# A nanobody against a nuclear transport factor 2 family protein

The target was a nuclear transport factor 2 family protein from Hyphobacterium.

Target sequence: MKLLFSGLLFCLGCLWADTLAQDSTPSRQIADAWLTAYQAQDFDAARGLLTHESVFIDPTSFGRENFGEPINWTGADAIISGISSWGLAGAEYSFDRVYESPGRVIYDGSVLVTYQNGARYDFPIITIVTVADGHLVEHRDYTDFDGAVRLESN

Starting nanobody: QVQLVESGGGLVQAGGSLRLSCAASERTFSNYAMGWFRQAPGKEREFVAAIQSFPFFTDYADSVKGRFTISRDNNKNTISLQMNSLKPEDTAVYYCAAIKAGGDVVNPEEYDHWGQGTQVTVSS

Here is the predicted structure of the unmutated complex.
Amino acid sequence: MKLLFSGLLFCLGCLWADTLAQDSTPSRQIADAWLTAYQAQDFDAARGLLTHESVFIDPTSFGRENFGEPINWTGADAIISGISSWGLAGAEYSFDRVYESPGRVIYDGSVLVTYQNGARYDFPIITIVTVADGHLVEHRDYTDFDGAVRLESN
Amino acid sequence: QVQLVESGGGLVQAGGSLRLSCAASERTFSNYAMGWFRQAPGKEREFVAAIQSFPFFTDYADSVKGRFTISRDNNKNTISLQMNSLKPEDTAVYYCAAIKAGGDVVNPEEYDHWGQGTQVTVSS
């Protein structure tokens, strides 16, 4: 009791410090893994994080005249088919801020998309990633479509 | 093997509206930006409007800005051109075309696939 009692209090202090210094949360790790796969257009890795209930949605696409159908996909097949149809070589997020809570990460910044031919577009975006049980629950974008800029090649 | 099919052309009085549609195969729709071009008799084919695959970036010829709206429906593999406030100068054969995503959408020489065209005639 004496040795165990002292060791327990000291170990709790060490565990707290080590935990805070070393690891991102499990939710952050899953969200970052999804965003890494999405950025790389790595559809095998992306599919490994998706279920038949996963959602990819952009509410800012709703009601815009140039959208015949808004971005609102449910299930791994629809999500992978939708993203792959864009013909991107990759996407590169630049984060101004990242907010996290249990099961959710908010990536606030911009994204630079690159097409296979090297053409590039940049837009302000907020991406909200909700995760549970080791997989993506929802990828939710709020996109400044009117702020999108095609970058000149140099 | 790959087909783009326009519809919705016709005769309309000046000031009127028409909506053109272009149906594409999955292969011609996925990984493609889509455009509309037009050709009047004795003139070269000219750019009208285009829409990228994503982001949903649109481009318009100056002569149609504010009057024409291009849209894209991924579920139906279609694009559309809503043409409002039509003028006799808009009379032409309108062509739907597909260019690889990220391509130079105003340059007709970069487009891989073309429809057969639909006639739009605007009477004064």

Nothing was measured in a lab: every structure and every effect described here was a computational prediction.

## CDR2 at the target's aromatic residues

The first variant carried P55F in the binder's CDR2 (numbering is sequential along each chain). The proline had rested against target Y121 and F123. The swap was predicted to impair binding relative to the starting design. No reliable pose emerged, so it is only a guess that a phenyl ring was too bulky, even among aromatic neighbours.

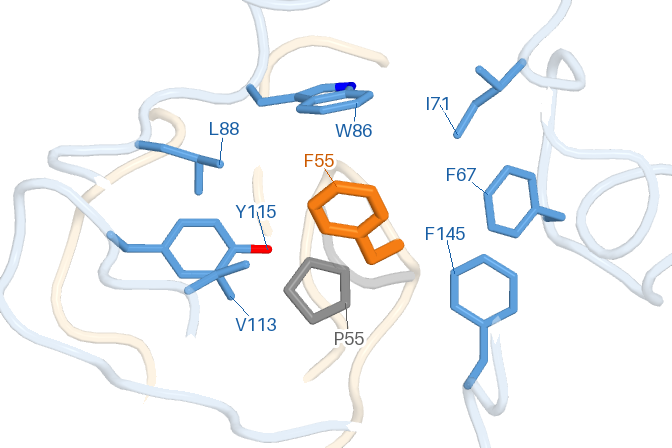
P55F, with the old side chain in gray, the new one in orange and target residues, including F67, W86 and Y115, in blue. In every panel, a dashed line is a polar contact in that particular model; the text follows the consensus of the predictions, so the two can differ.

P55M put a flexible methionine in place of the same proline beside target Y121 and F123. The predicted loss was large. This variant could not be placed with confidence either, but a long hydrophobic side chain seemed unsuitable even when it could bend.

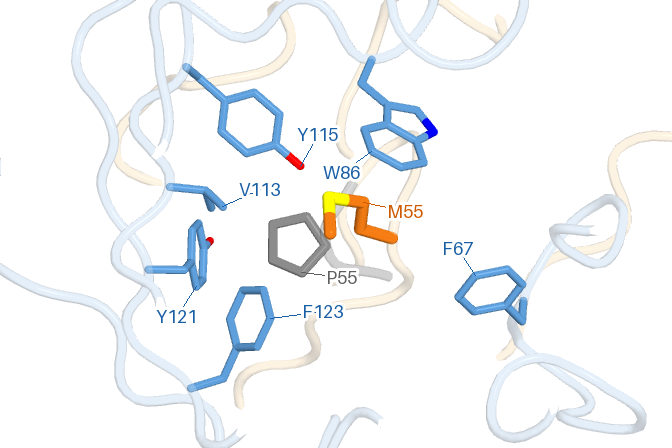
P55M among target F67, W86, Y121 and F123.

## The CDR3 and CDR1 contacts

G102S added a small polar side chain in CDR3, where the glycine backbone had hydrogen-bonded to target N117. It was predicted to diminish binding sharply, and its pose was uncertain. Glycine may have allowed a backbone conformation or a close approach that other residues find difficult.

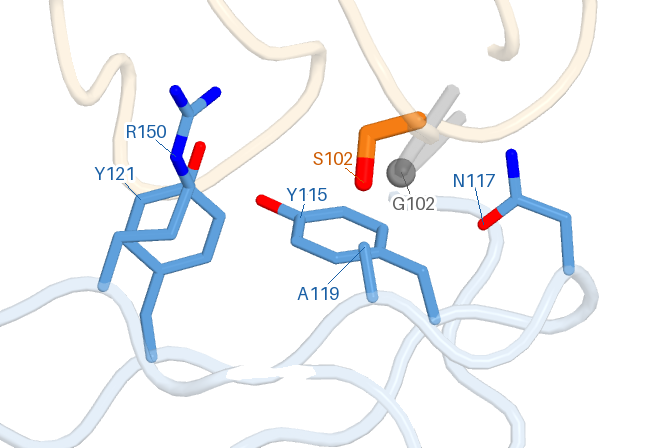
G102S near target Y115, N117 and R150.

In CDR1, S30R replaced a serine that lay against target S85. This variant fell far below the starting design in silico. With no dependable pose, the cause stayed open, although either the length or the charge of arginine could have been hard to accommodate.

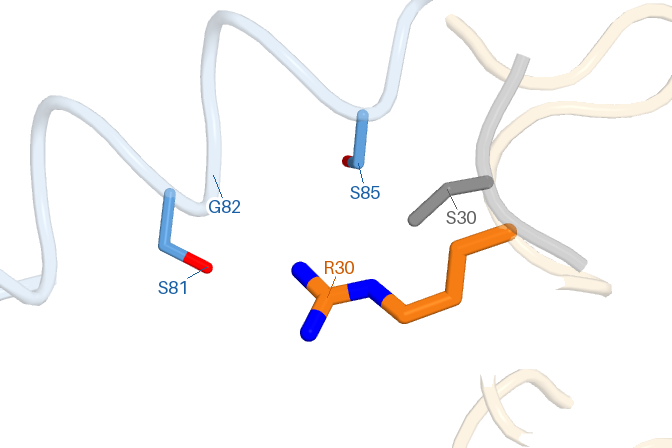
S30R beside target S81, G82 and S85.

## The tip of CDR2

F54L exchanged an aromatic ring for a smaller, branched side chain. The phenylalanine had touched target I71, W86 and F123, and its backbone had hydrogen-bonded to target Y115. The swap was predicted to improve binding, and this variant became the parent for those that followed.

Leucine kept only the W86 contact, but its neighbours found new partners. Binder S53 gained a hydrogen bond to target Y115, binder P55 left target F123 for F67, and binder F56 gave up target N66 while reaching F123. The benefit probably came from letting the loop settle differently, since residue 54 itself touched less.

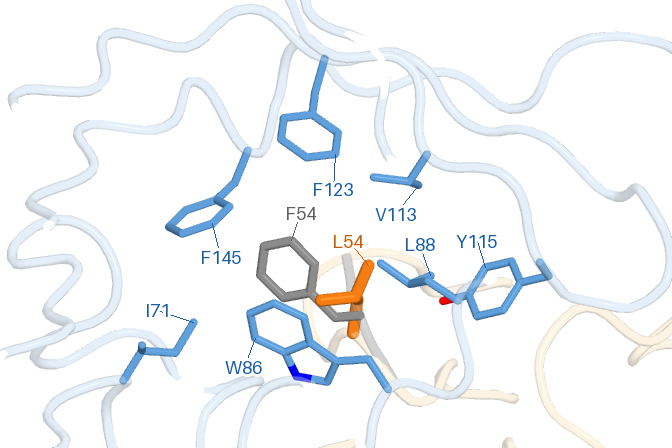
F54L surrounded by target I71, W86, L88, Y115 and F123.

On this parent, P55Y replaced a proline that now leaned on target F67. The result was a large predicted loss. Tyrosine still met F67 but found no additional partner, suggesting that its bulk burdened the loop with little in return.

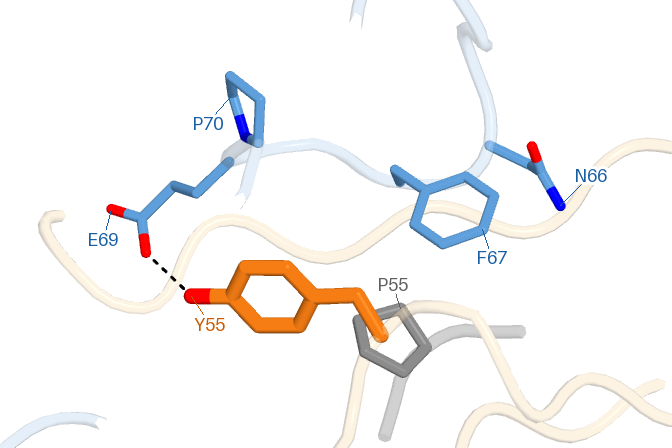
P55Y next to target N66, F67, E69 and P70.

S53R changed a serine that sat against target W86 and hydrogen-bonded to both the W86 backbone and target Y115. The variant badly underperformed the parent in silico. It yielded no trustworthy pose, though arginine would hardly be expected to reproduce the short-range bonds of a serine hydroxyl.

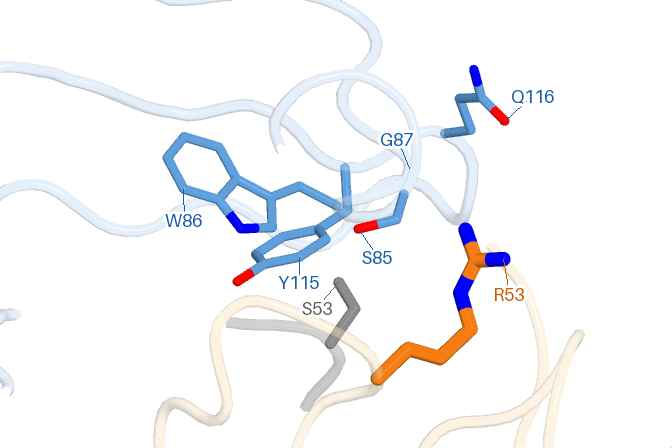
S53R with target S85, W86, G87 and Y115.

## CDR3 beside target Y115 and N117

G102D introduced a carboxylate at the glycine whose backbone bonded to target N117. It was predicted to be very harmful. The aspartate lay against target N117 and A119, its backbone bonded to target R150 instead, and binder T69 gained a hydrogen bond to target E65. However, binder N31 in CDR1 lost its hydrogen bonds to the backbone of target S85 and G87. As neutral serine had also fared poorly here, losing glycine seemed a likelier cause than charge alone.

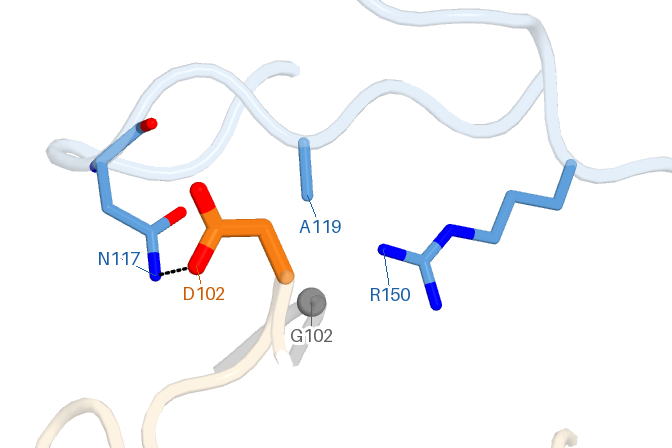
G102D near target N117, A119 and R150, with the old binder laid onto the new pose.

Next door, A101I enlarged an alanine in contact with target Y115. Predicted binding diminished steeply. Isoleucine still touched Y115, and hydrogen bonds appeared from binder T69 to target E65 and from binder N74 to target S85. Yet binder N31 again lost its bonds to target S85 and G87. Extra bulk in CDR3 may have shifted the nanobody enough to loosen CDR1.

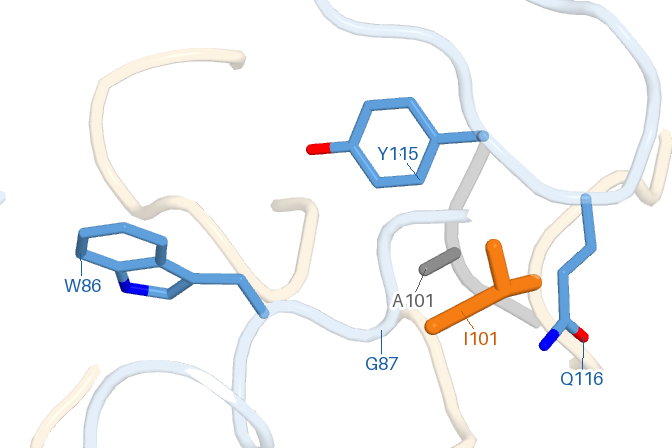
A101I beside target W86, G87, Y115 and Q116.

## CDR2 between target W86 and F67

S53F placed a phenyl ring where serine had bridged the target's W86 backbone and Y115. The swap was predicted to impair binding severely. The complex was too uncertain to interpret, but phenylalanine both lacks the hydroxyl and needs much more room, and either could have mattered.

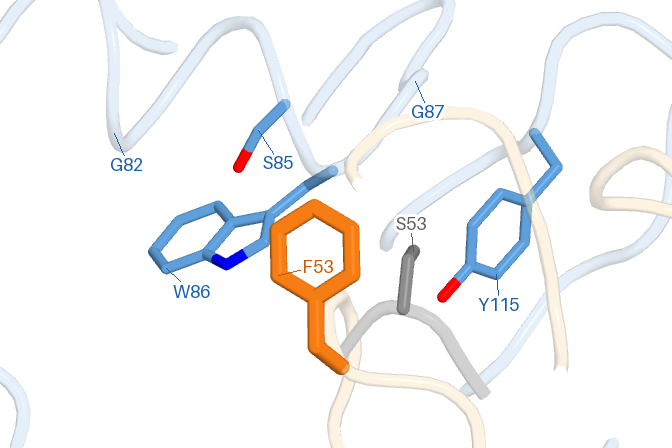
S53F near target S85, W86 and Y115, with the variant laid onto the parent's pose.

F56V shrank a side chain that had spanned target F67, F123, F145 and A148. This variant underperformed the parent in silico. Valine retained only F145, which suggested that a hydrophobic residue here also needed the reach of a ring to cover the patch.

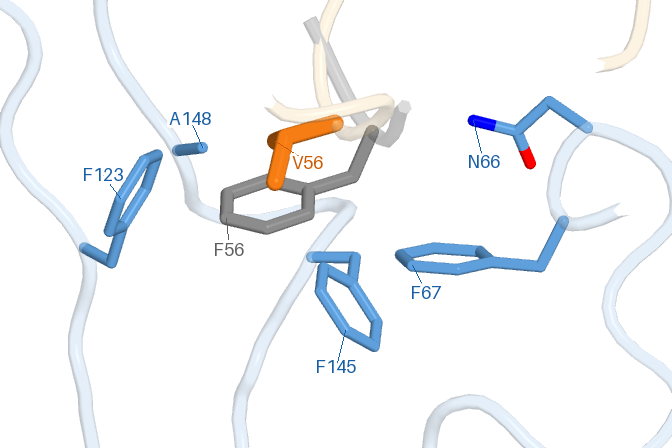
F56V among target F67, F123, F145 and A148.

S53A removed just the hydroxyl from the serine bonded to target Y115 and the W86 backbone. The predicted cost was heavy. Alanine stayed against W86, but those hydrogen bonds vanished, as did the one from binder N31 to the backbone of target G87. Because alanine added no bulk, the result pointed to the hydroxyl itself as important.

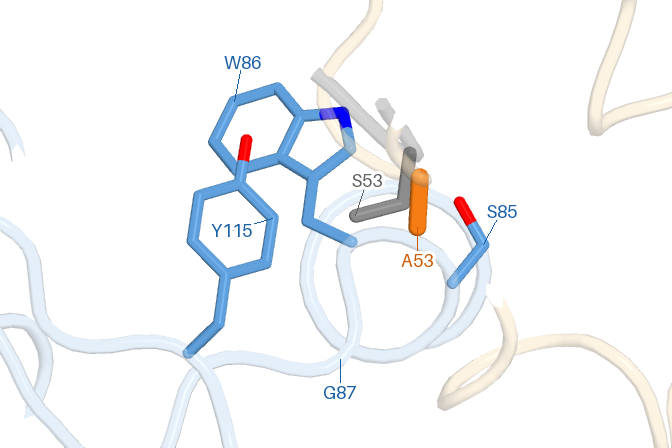
S53A with target S85, W86, G87 and Y115.

S53D offered a short, charged side chain in place of that serine between target W86 and Y115. It was predicted to be strongly harmful, and no convincing pose was found. A carboxylate can accept hydrogen bonds but cannot donate them, so it probably could not stand in for the hydroxyl, and burying its charge would also be costly.

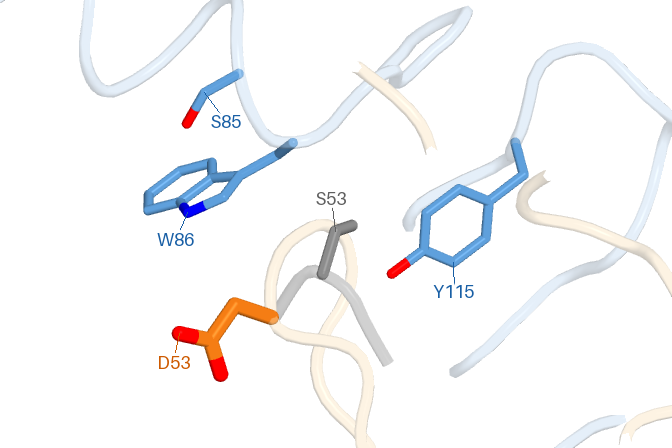
S53D near target S85, W86 and Y115, with the variant laid onto the parent's pose.

P55N brought a polar amide to the position where proline met target F67. In silico, it underperformed the parent by a wide margin. Its contacts could not be read with confidence; asparagine may have been too large or too polar for a spot against an aromatic ring.

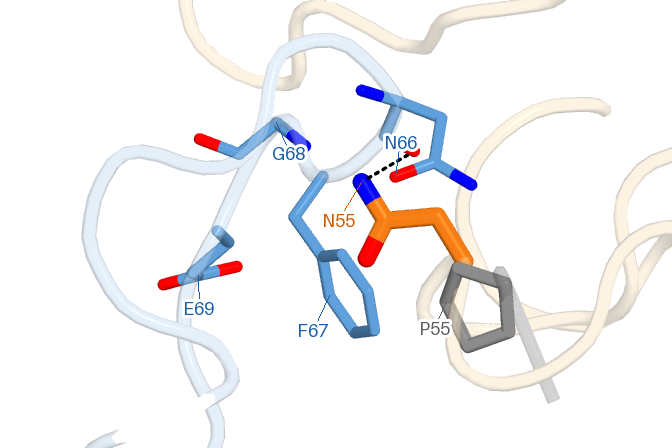
P55N beside target N66, F67, G68 and E69.

F56E put a negative charge in place of the ring lying across target F67, F123, F145 and A148. This was a predicted loss. The nanobody adopted a different pose, in which glutamate made no lasting contact with the target. That nonpolar patch presumably offered nothing to repay stripping water from a carboxylate.

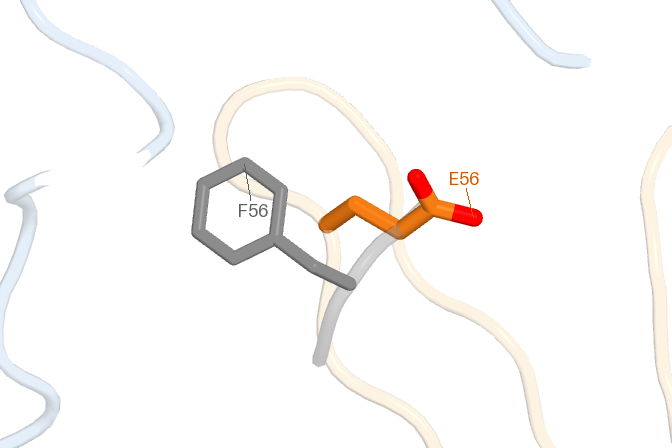
F56E, with the old binder laid onto the new pose and no target residue close enough to be drawn.

P55A reduced the proline next to target F67 to a simple methyl side chain. The swap was predicted to boost binding and was kept alongside F54L. Alanine preserved the F67 contact and made a backbone hydrogen bond to target N66. Binder F56 also reached target T143, and binder T69 bonded to target E65.

Replacing proline frees a backbone NH and relaxes the loop, which may explain the new bond. The other swaps at 55 freed that NH too, so alanine's small size was probably what set it apart, although phenylalanine and methionine were tried only before F54L.

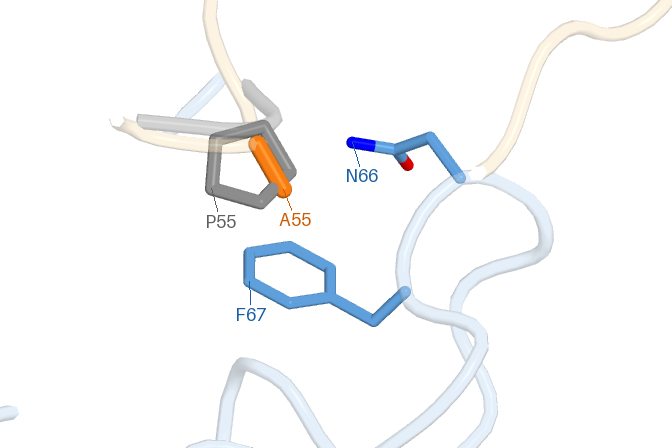
P55A next to target N66 and F67.

## The interface as a whole

The best design carried F54L and P55A. It far outperformed the starting nanobody in silico, although its modelled interface was only moderately confident.

Final nanobody: QVQLVESGGGLVQAGGSLRLSCAASERTFSNYAMGWFRQAPGKEREFVAAIQSLAFFTDYADSVKGRFTISRDNNKNTISLQMNSLKPEDTAVYYCAAIKAGGDVVNPEEYDHWGQGTQVTVSS

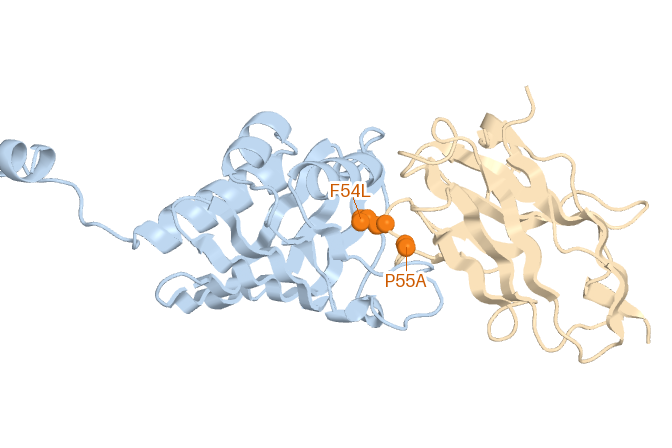
The whole final complex, with the target in pale blue, the binder in pale orange and the side chains changed by F54L and P55A as orange spheres.

The predictions favored an interface centred on CDR2, with a different requirement at each position. At binder 53 they favored serine, whose hydroxyl could link the target's W86 backbone and Y115. At 54, leucine, finally resting on target W86 and L88, was preferred to phenylalanine. Position 55 did best as a small alanine against target F67, with its backbone bonded to N66. Bulk belonged at 56, where phenylalanine covered target F67, F123, T143 and F145.

Around that core, the predictions favored keeping binder S30, A101 and G102 small and preserving the bonds from binder N31 to the target backbone at S85 and G87. Binder Q52 and F57 met target Y121, and framework residues including T69, R72 and N75 lined the target loop from E65 to E69, but none of these was varied.

The swaps to avoid, on this computed evidence, were those that removed the serine hydroxyl at 53, put a large or polar residue at 55, shrank or charged 56, or enlarged 30, 101 or 102. New contacts alone were a poor guide, since the bond from binder T69 to target E65 appeared with predicted gains and losses alike. The favored design had a slimmer CDR2 tip and kept its neighbouring hydrogen bonds to the target's S85 to G87 backbone intact.